# Reading a minibinder interface on an AsnC-type protein

The target is an HTH AsnC-type domain-containing protein from Bacteroidota, or possibly one domain of it. The site combines a largely hydrophobic helical surface, a neighboring beta strand with backbone groups available for hydrogen bonding, and the loops around them.

Target sequence: MENITEQELELLRILQKNSRFDISELTERLNISRTSVYDKIKKLENEGYITHYAALIDPKKVGLNFTVIVNVSLISQRYDYVEEFTKHVASLSEVVEGYVTAGIFDYVLKVVVKDPEAFNEFIAKKLSVVPNISKVQSTFVMSYIKQSTVLSF

Starting minibinder, 83 residues: GLKEEKRALLEEADRLIAIIYEMIKKIPGQEDAEANTAELKAIVQEIWRKLDGANDYELKKMIIQSFGIIAELKFIKAQLEEQ

In silico complex, binder last:
């Protein structure tokens, strides 16, 4: 954590929980001027500590009722085949997270869809067209134990 | 209710498995599809065995699991159709 102050770290801790801040509250909590708060936020943005701002949406409220964890094994680990898979999957809007993993499977994808039939269409028409897939395992999420964007530091 | 919904999903899985095996007979060199289908078949058979004794939570879990199984079977079928 080079070139970052404890006050800037505390600001990150606050902003990651709710970025619609009250400037008066921040000046009080951090014991700094309004100008200093804005300068620190701009520094954190410019230096890449804050990558972007986005609203977190409840998927069920927009009709996306199913989350599916998709494990994928590839036939070949040749770089060109792996690159082709990665590029294709990255283009799929149903895939909200994707990971290269070091385990039984080569990739883990988090897929969010409207219903099981939409998932069947995704798997059969969008994923199956990639020739280097050996196996797909799909595990529908029943519920969340925890779902947080909050980092501990 | 839940038992009827679960039976319908398991029957669809059994139907897909049968279709896939018929496709494999017609297409040489499908060892991966055969192995993957056999694994899913064993899981489906285990779910059938447990169905009558399952409580409501277990039935819900089996229904959700069956969505994944059906999707995997449809994936295998789609790969075979590209042959």

All structures and binding effects described here were computed by a model, not measured.

The starting binder made most of its contacts through helix 3. The early turns of that helix lay against target F140 and M142, while its later turns ran between the target helix carrying F119 and I123 and the strand carrying V136 and S138. Binder helix 2 added polar contacts at target S134 and K135. Each variant made one substitution in the current lead, meaning the best design up to that point, and was compared with it.

## Along the binding face of helix 3

The first variant, A71S, added a hydroxyl to a binder alanine that rested against target F119. With this substitution, the complex was predicted to form about as readily as before, so the starting design remained the lead. The serine kept the F119 contact and made a hydrogen bond to target S138. That bond may only have repaid the cost of taking a hydroxyl out of water.

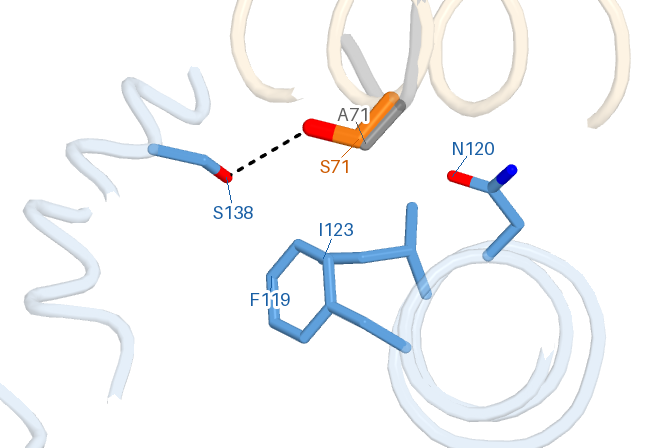
Binder substitution A71S, with the old side chain in gray, the new one in orange, and target F119, N120, I123 and S138 in blue. Throughout, dashed lines are the polar contacts of just the one model drawn; the text goes by what most predictions agree on, which may be fewer bonds.

K61D replaced a binder lysine lying against target M142 with a short, negatively charged aspartate. The variant's predicted affinity stayed level with the current lead, and lysine was retained. Aspartate made no lasting contact with the target, which suggests that the lysine's contact had contributed little.

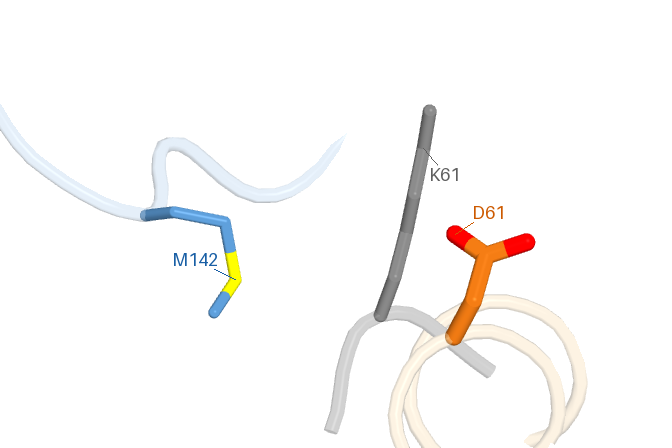
Binder substitution K61D beside target M142.

F67W enlarged a binder ring that sat against target F66, P116 and F140. Modelled affinity held steady, and the lead was unchanged. Tryptophan touched the same residues, so the patch apparently had room for a larger ring but offered nothing extra for it.

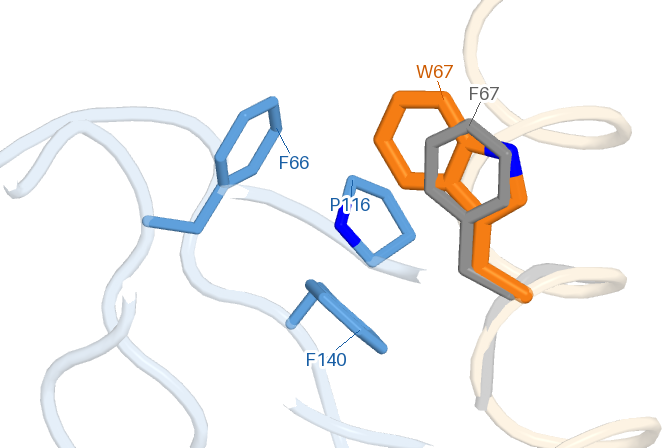
Binder substitution F67W with target F66, P116 and F140.

Near the end of helix 3, E82R reversed the charge of a glutamate that had no stable contact with the target. The predicted interaction benefited greatly, and this variant became the current lead. Arginine hydrogen-bonded to target S128 and lay against both S128 and V129. Elsewhere, binder D32 gained a hydrogen bond to target S134, and binder A71 came into contact with target I123. Arginine's long reach and hydrogen-bond donors probably secured this end of the helix, and may have helped the rest of the binder settle.

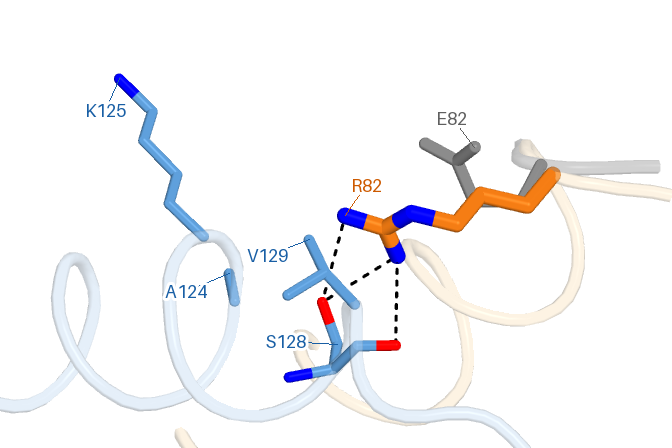
Binder substitution E82R with target A124, K125, S128 and V129.

## The middle of helix 3 and the patch around target F140

I70A trimmed a binder isoleucine that only grazed target N120. It appeared to impair predicted binding severely and was set aside. The model could no longer place the binder on the target with confidence. So slight a contact does not explain this loss; the isoleucine may instead have supported the packing of the binder's own helices.

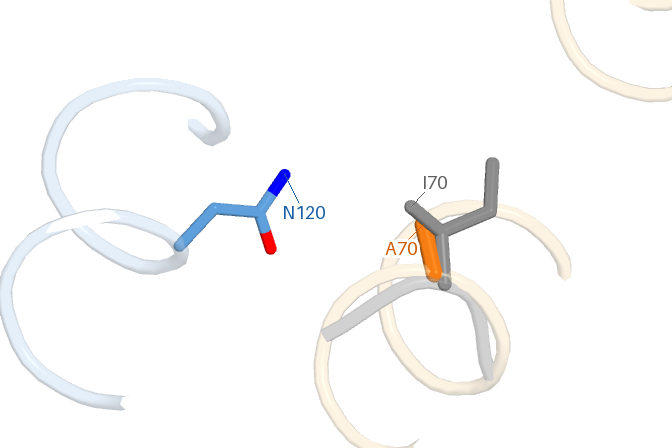
Binder substitution I70A near target N120.

A71F put a large aromatic ring in place of the binder alanine that now touched target F119 and I123. Relative to the current lead, it sharply lowered predicted affinity, so alanine stayed. No reliable bound arrangement emerged. Since serine had been tolerated here, size was the likely problem: a hydrophobic ring is of little use against a hydrophobic surface if there is no room for it.

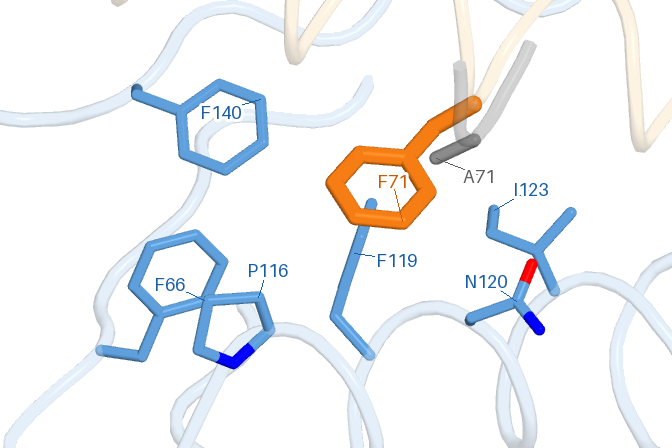
Binder substitution A71F among target F66, P116, F119, N120, I123 and F140.

Earlier in helix 3, I64Y exchanged an isoleucine touching target F140 and M142 for tyrosine. With this change, the complex was predicted to form more readily, and I64Y joined E82R in the current lead. Tyrosine kept the old contacts and also reached target F66 and V141. Its broad, flat ring probably covered this hydrophobic patch more fully than isoleucine could.

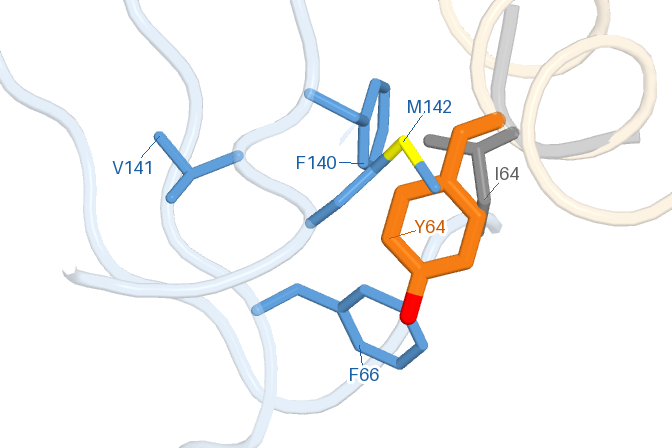
Binder substitution I64Y with target F66, F140, V141 and M142.

One turn along, G68Y introduced tyrosine at a binder glycine that just brushed target S138 and F140. The variant's predicted affinity sank far below the current lead, and it was dropped. The model found no convincing way to seat this binder. Glycine's lack of a side chain probably let the helix lie close to the target strand, in a space too narrow for a ring.

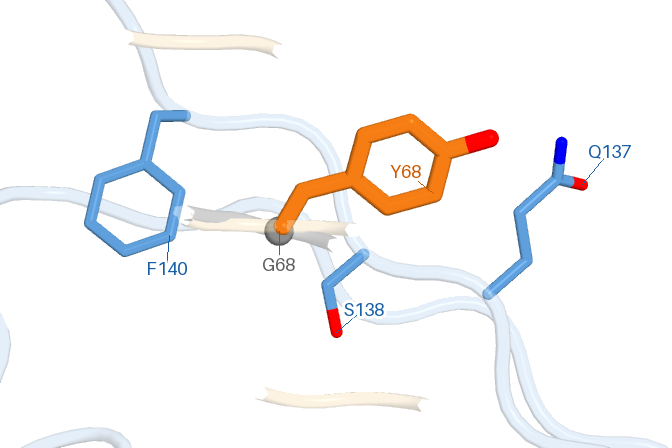
Binder substitution G68Y facing target Q137, S138 and F140.

## Facing the target helix

F75L shrank a binder phenylalanine nestled among target I123, L127, S128, I133 and V136. Computed affinity fell, and phenylalanine was kept. Leucine still touched I123, S128 and V136 but no longer reached L127 or I133. Although hydrophobic, it seems to have been too small to fill the pocket between the target's helix and strand.

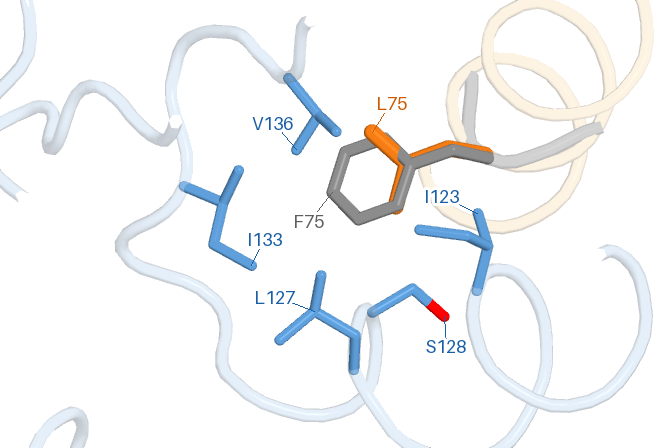
Binder substitution F75L with target I123, L127, S128, I133 and V136.

A78P placed proline in helix 3, where alanine had rested on target A124. The modelled interaction suffered badly, and the substitution was not carried forward. Proline made no consistent target contact. Binder D32 and N36 also lost their hydrogen bonds to target S134, and binder A71 parted from target I123. Proline lacks the backbone NH that a helix uses for hydrogen bonding, so a distorted helix could account for these distant losses.

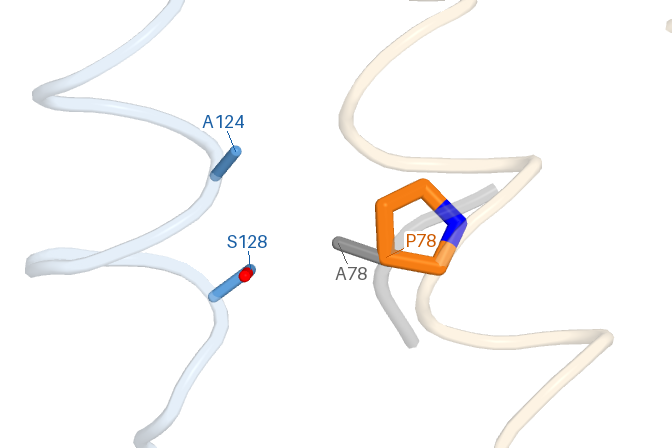
Binder substitution A78P near target A124 and S128.

F67N swapped the binder phenylalanine, which in this lead touched target P116 and F140, for a small polar amide. In the model, it appeared to weaken binding greatly, and the lead stood. Asparagine still touched both residues, but binder A71 lost contact with target I123, and binder R82 no longer lay against target S128. Unlike phenylalanine or tryptophan, asparagine probably paid a price for burying polar atoms against a nonpolar surface.

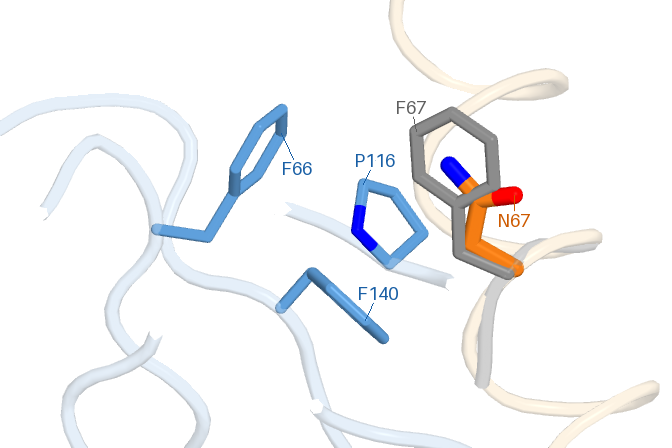
Binder substitution F67N with target F66, P116 and F140.

## Around the rim of the interface

On binder helix 2, E39D shortened a glutamate that formed a salt bridge with target K135. Predicted affinity remained at about the level of the current lead, which kept its glutamate. Aspartate lost the bridge, while a new one appeared between binder K74 and target E117. One may have offset the other, or both may have been worth little, as is common for salt bridges exposed to water.

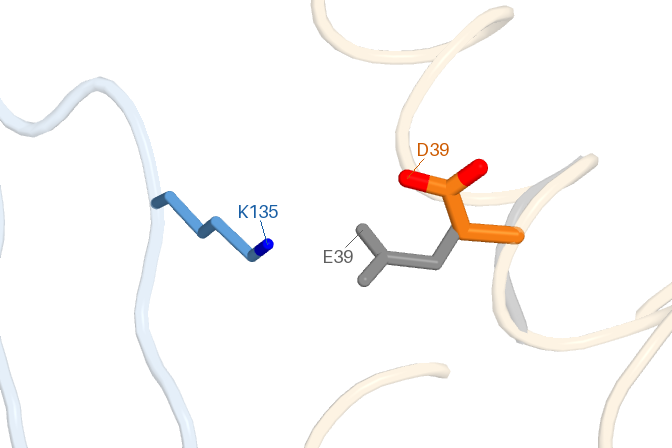
Binder substitution E39D beside target K135.

Near the start of helix 3, K60R changed a lysine that lay against target M142 to arginine. The resulting complex was expected to form about as readily as before, and the lead did not change. Arginine made the same contact, probably because either long side chain could offer the methionine a similar stretch of hydrocarbon.

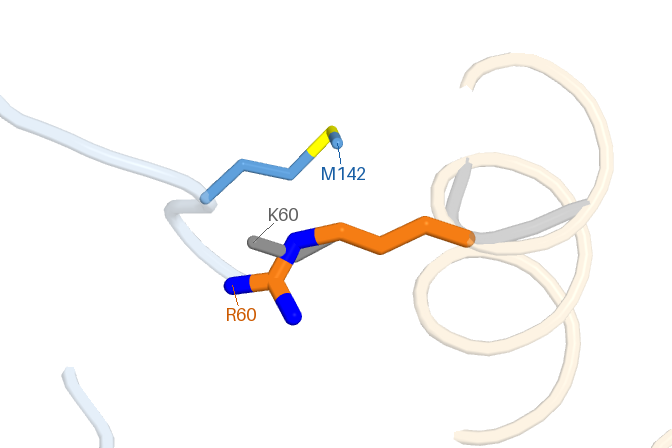
Binder substitution K60R beside target M142.

Y64F removed the hydroxyl from the binder tyrosine covering target F66, F140, V141 and M142. This variant's computed affinity stayed roughly level with the current lead, so tyrosine remained. Phenylalanine preserved all of those contacts. The comparison suggests that the earlier gain over isoleucine came from the aromatic ring, with little help from the hydroxyl.

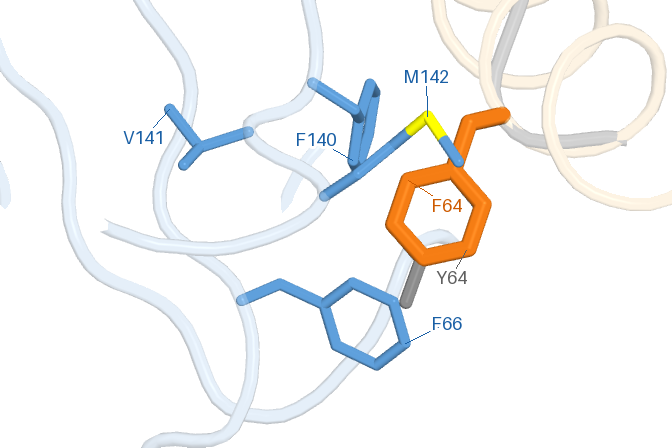
Binder substitution Y64F with target F66, F140, V141 and M142.

I70V took a single carbon from the binder isoleucine that skimmed target N120. Predicted affinity held steady, and isoleucine was retained. Valine touched N120 just as lightly. Taken with the alanine variant, this suggests that position 70 needed some branched hydrophobic bulk, perhaps for the binder's own fold, and that valine supplied enough.

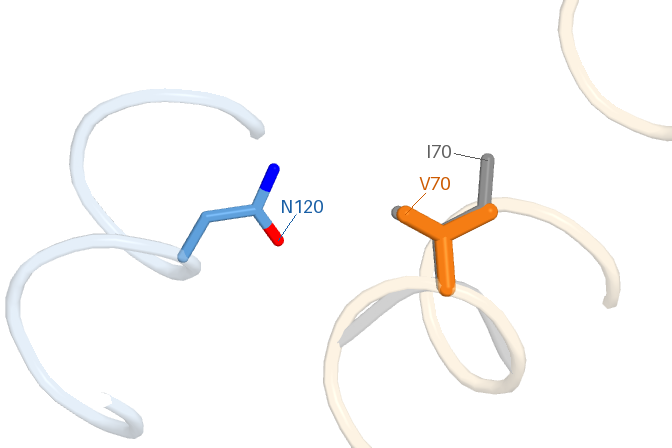
Binder substitution I70V near target N120.

## Along the target strand

E72D shortened a helix 3 glutamate that lay against target V136 and Q137 and hydrogen-bonded to the backbone of target S138. The predicted interaction benefited, and E72D entered the current lead alongside I64Y and E82R. Aspartate kept those contacts, settled against S138 and added a hydrogen bond to its side chain. With the helix so near the strand, the shorter side chain probably positioned its carboxylate better and had less flexibility to lose on binding.

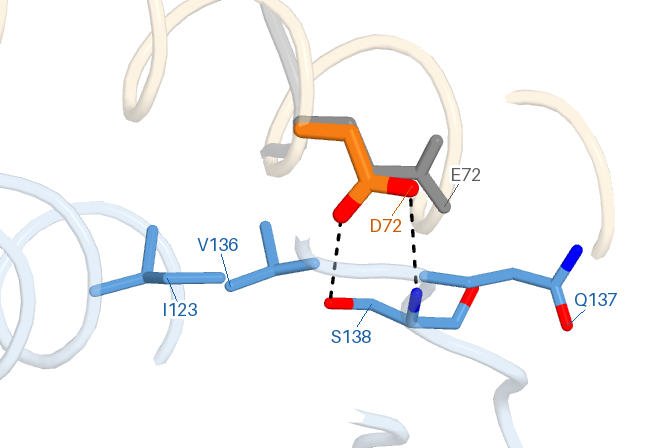
Binder substitution E72D with target I123, V136, Q137 and S138.

On binder helix 2, D32R reversed the charge of an aspartate that hydrogen-bonded to target S134. It appeared to have little effect on predicted binding and was not adopted. Arginine also bonded to S134 and reached I75 in a target loop. A serine hydroxyl can both donate and accept hydrogen bonds, which may be why either charge served. The added loop contact brought no evident benefit.

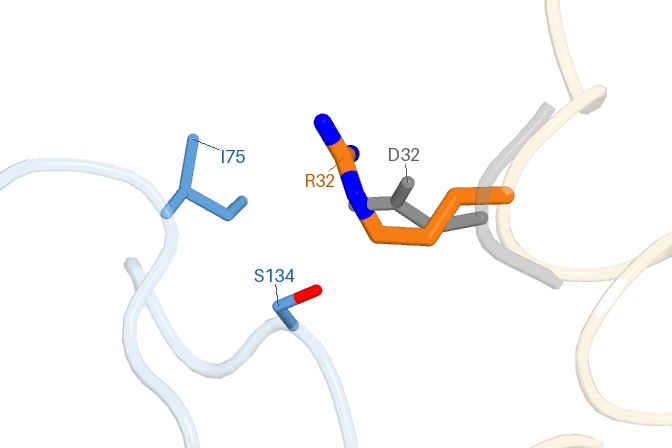
Binder substitution D32R with target I75 and S134.

F67L replaced the binder ring touching target P116 and F140 with an aliphatic side chain. Against the current lead, modelled affinity stayed near baseline, and phenylalanine was kept. Leucine held both contacts, although binder Y64 lost touch with target F66. With leucine and tryptophan tolerated and asparagine strongly disfavored, position 67 seemed to depend more on hydrophobicity than on a particular shape.

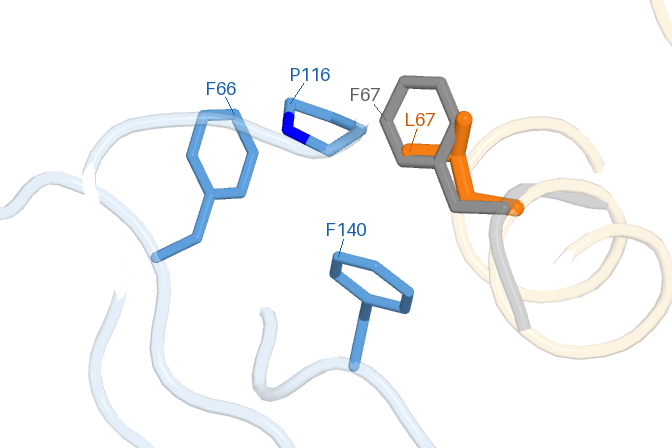
Binder substitution F67L with target F66, P116 and F140.

## The interface as a whole

The best design overall carried I64Y, E72D and E82R. Its predicted binding ranked far above that of the starting design, and its interface was modelled with confidence.

Final sequence: GLKEEKRALLEEADRLIAIIYEMIKKIPGQEDAEANTAELKAIVQEIWRKLDGANDYELKKMIYQSFGIIADLKFIKAQLERQ

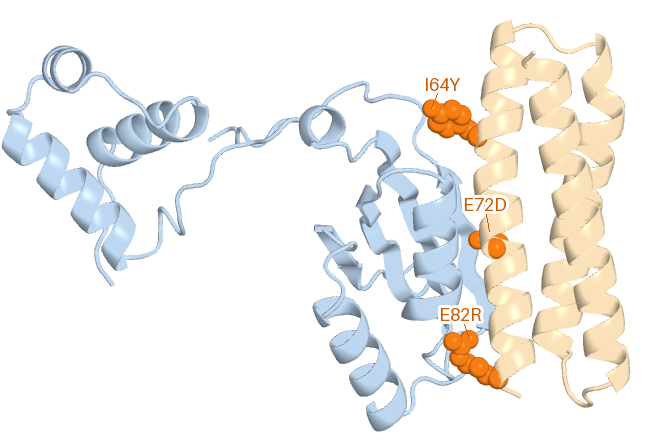
The whole final complex, with the target in pale blue, the binder in pale orange, and the side chains changed by I64Y, E72D and E82R as orange spheres.

For this target, the predictions favored a helix with hydrophobic side chains matched to the space available. That meant an aromatic ring at binder position 64 over target F66 and F140 through M142, a sizeable nonpolar residue at 67, and phenylalanine rather than leucine at 75, between the target's helix and strand. The favored polar anchors were a short aspartate at 72 for target S138 and a long arginine at 82 for target S128. Binder positions 32, 39, 60 and 61 each tolerated the one alternative tried.

The predictions also favored keeping the closely fitting positions small, with glycine at 68 and alanine or serine at 71, and keeping isoleucine or valine at 70 despite its slight contact with the target. They weighed most heavily against large rings at 68 or 71, a polar asparagine at 67, trimming 70 to alanine, and a helix-breaking proline at 78.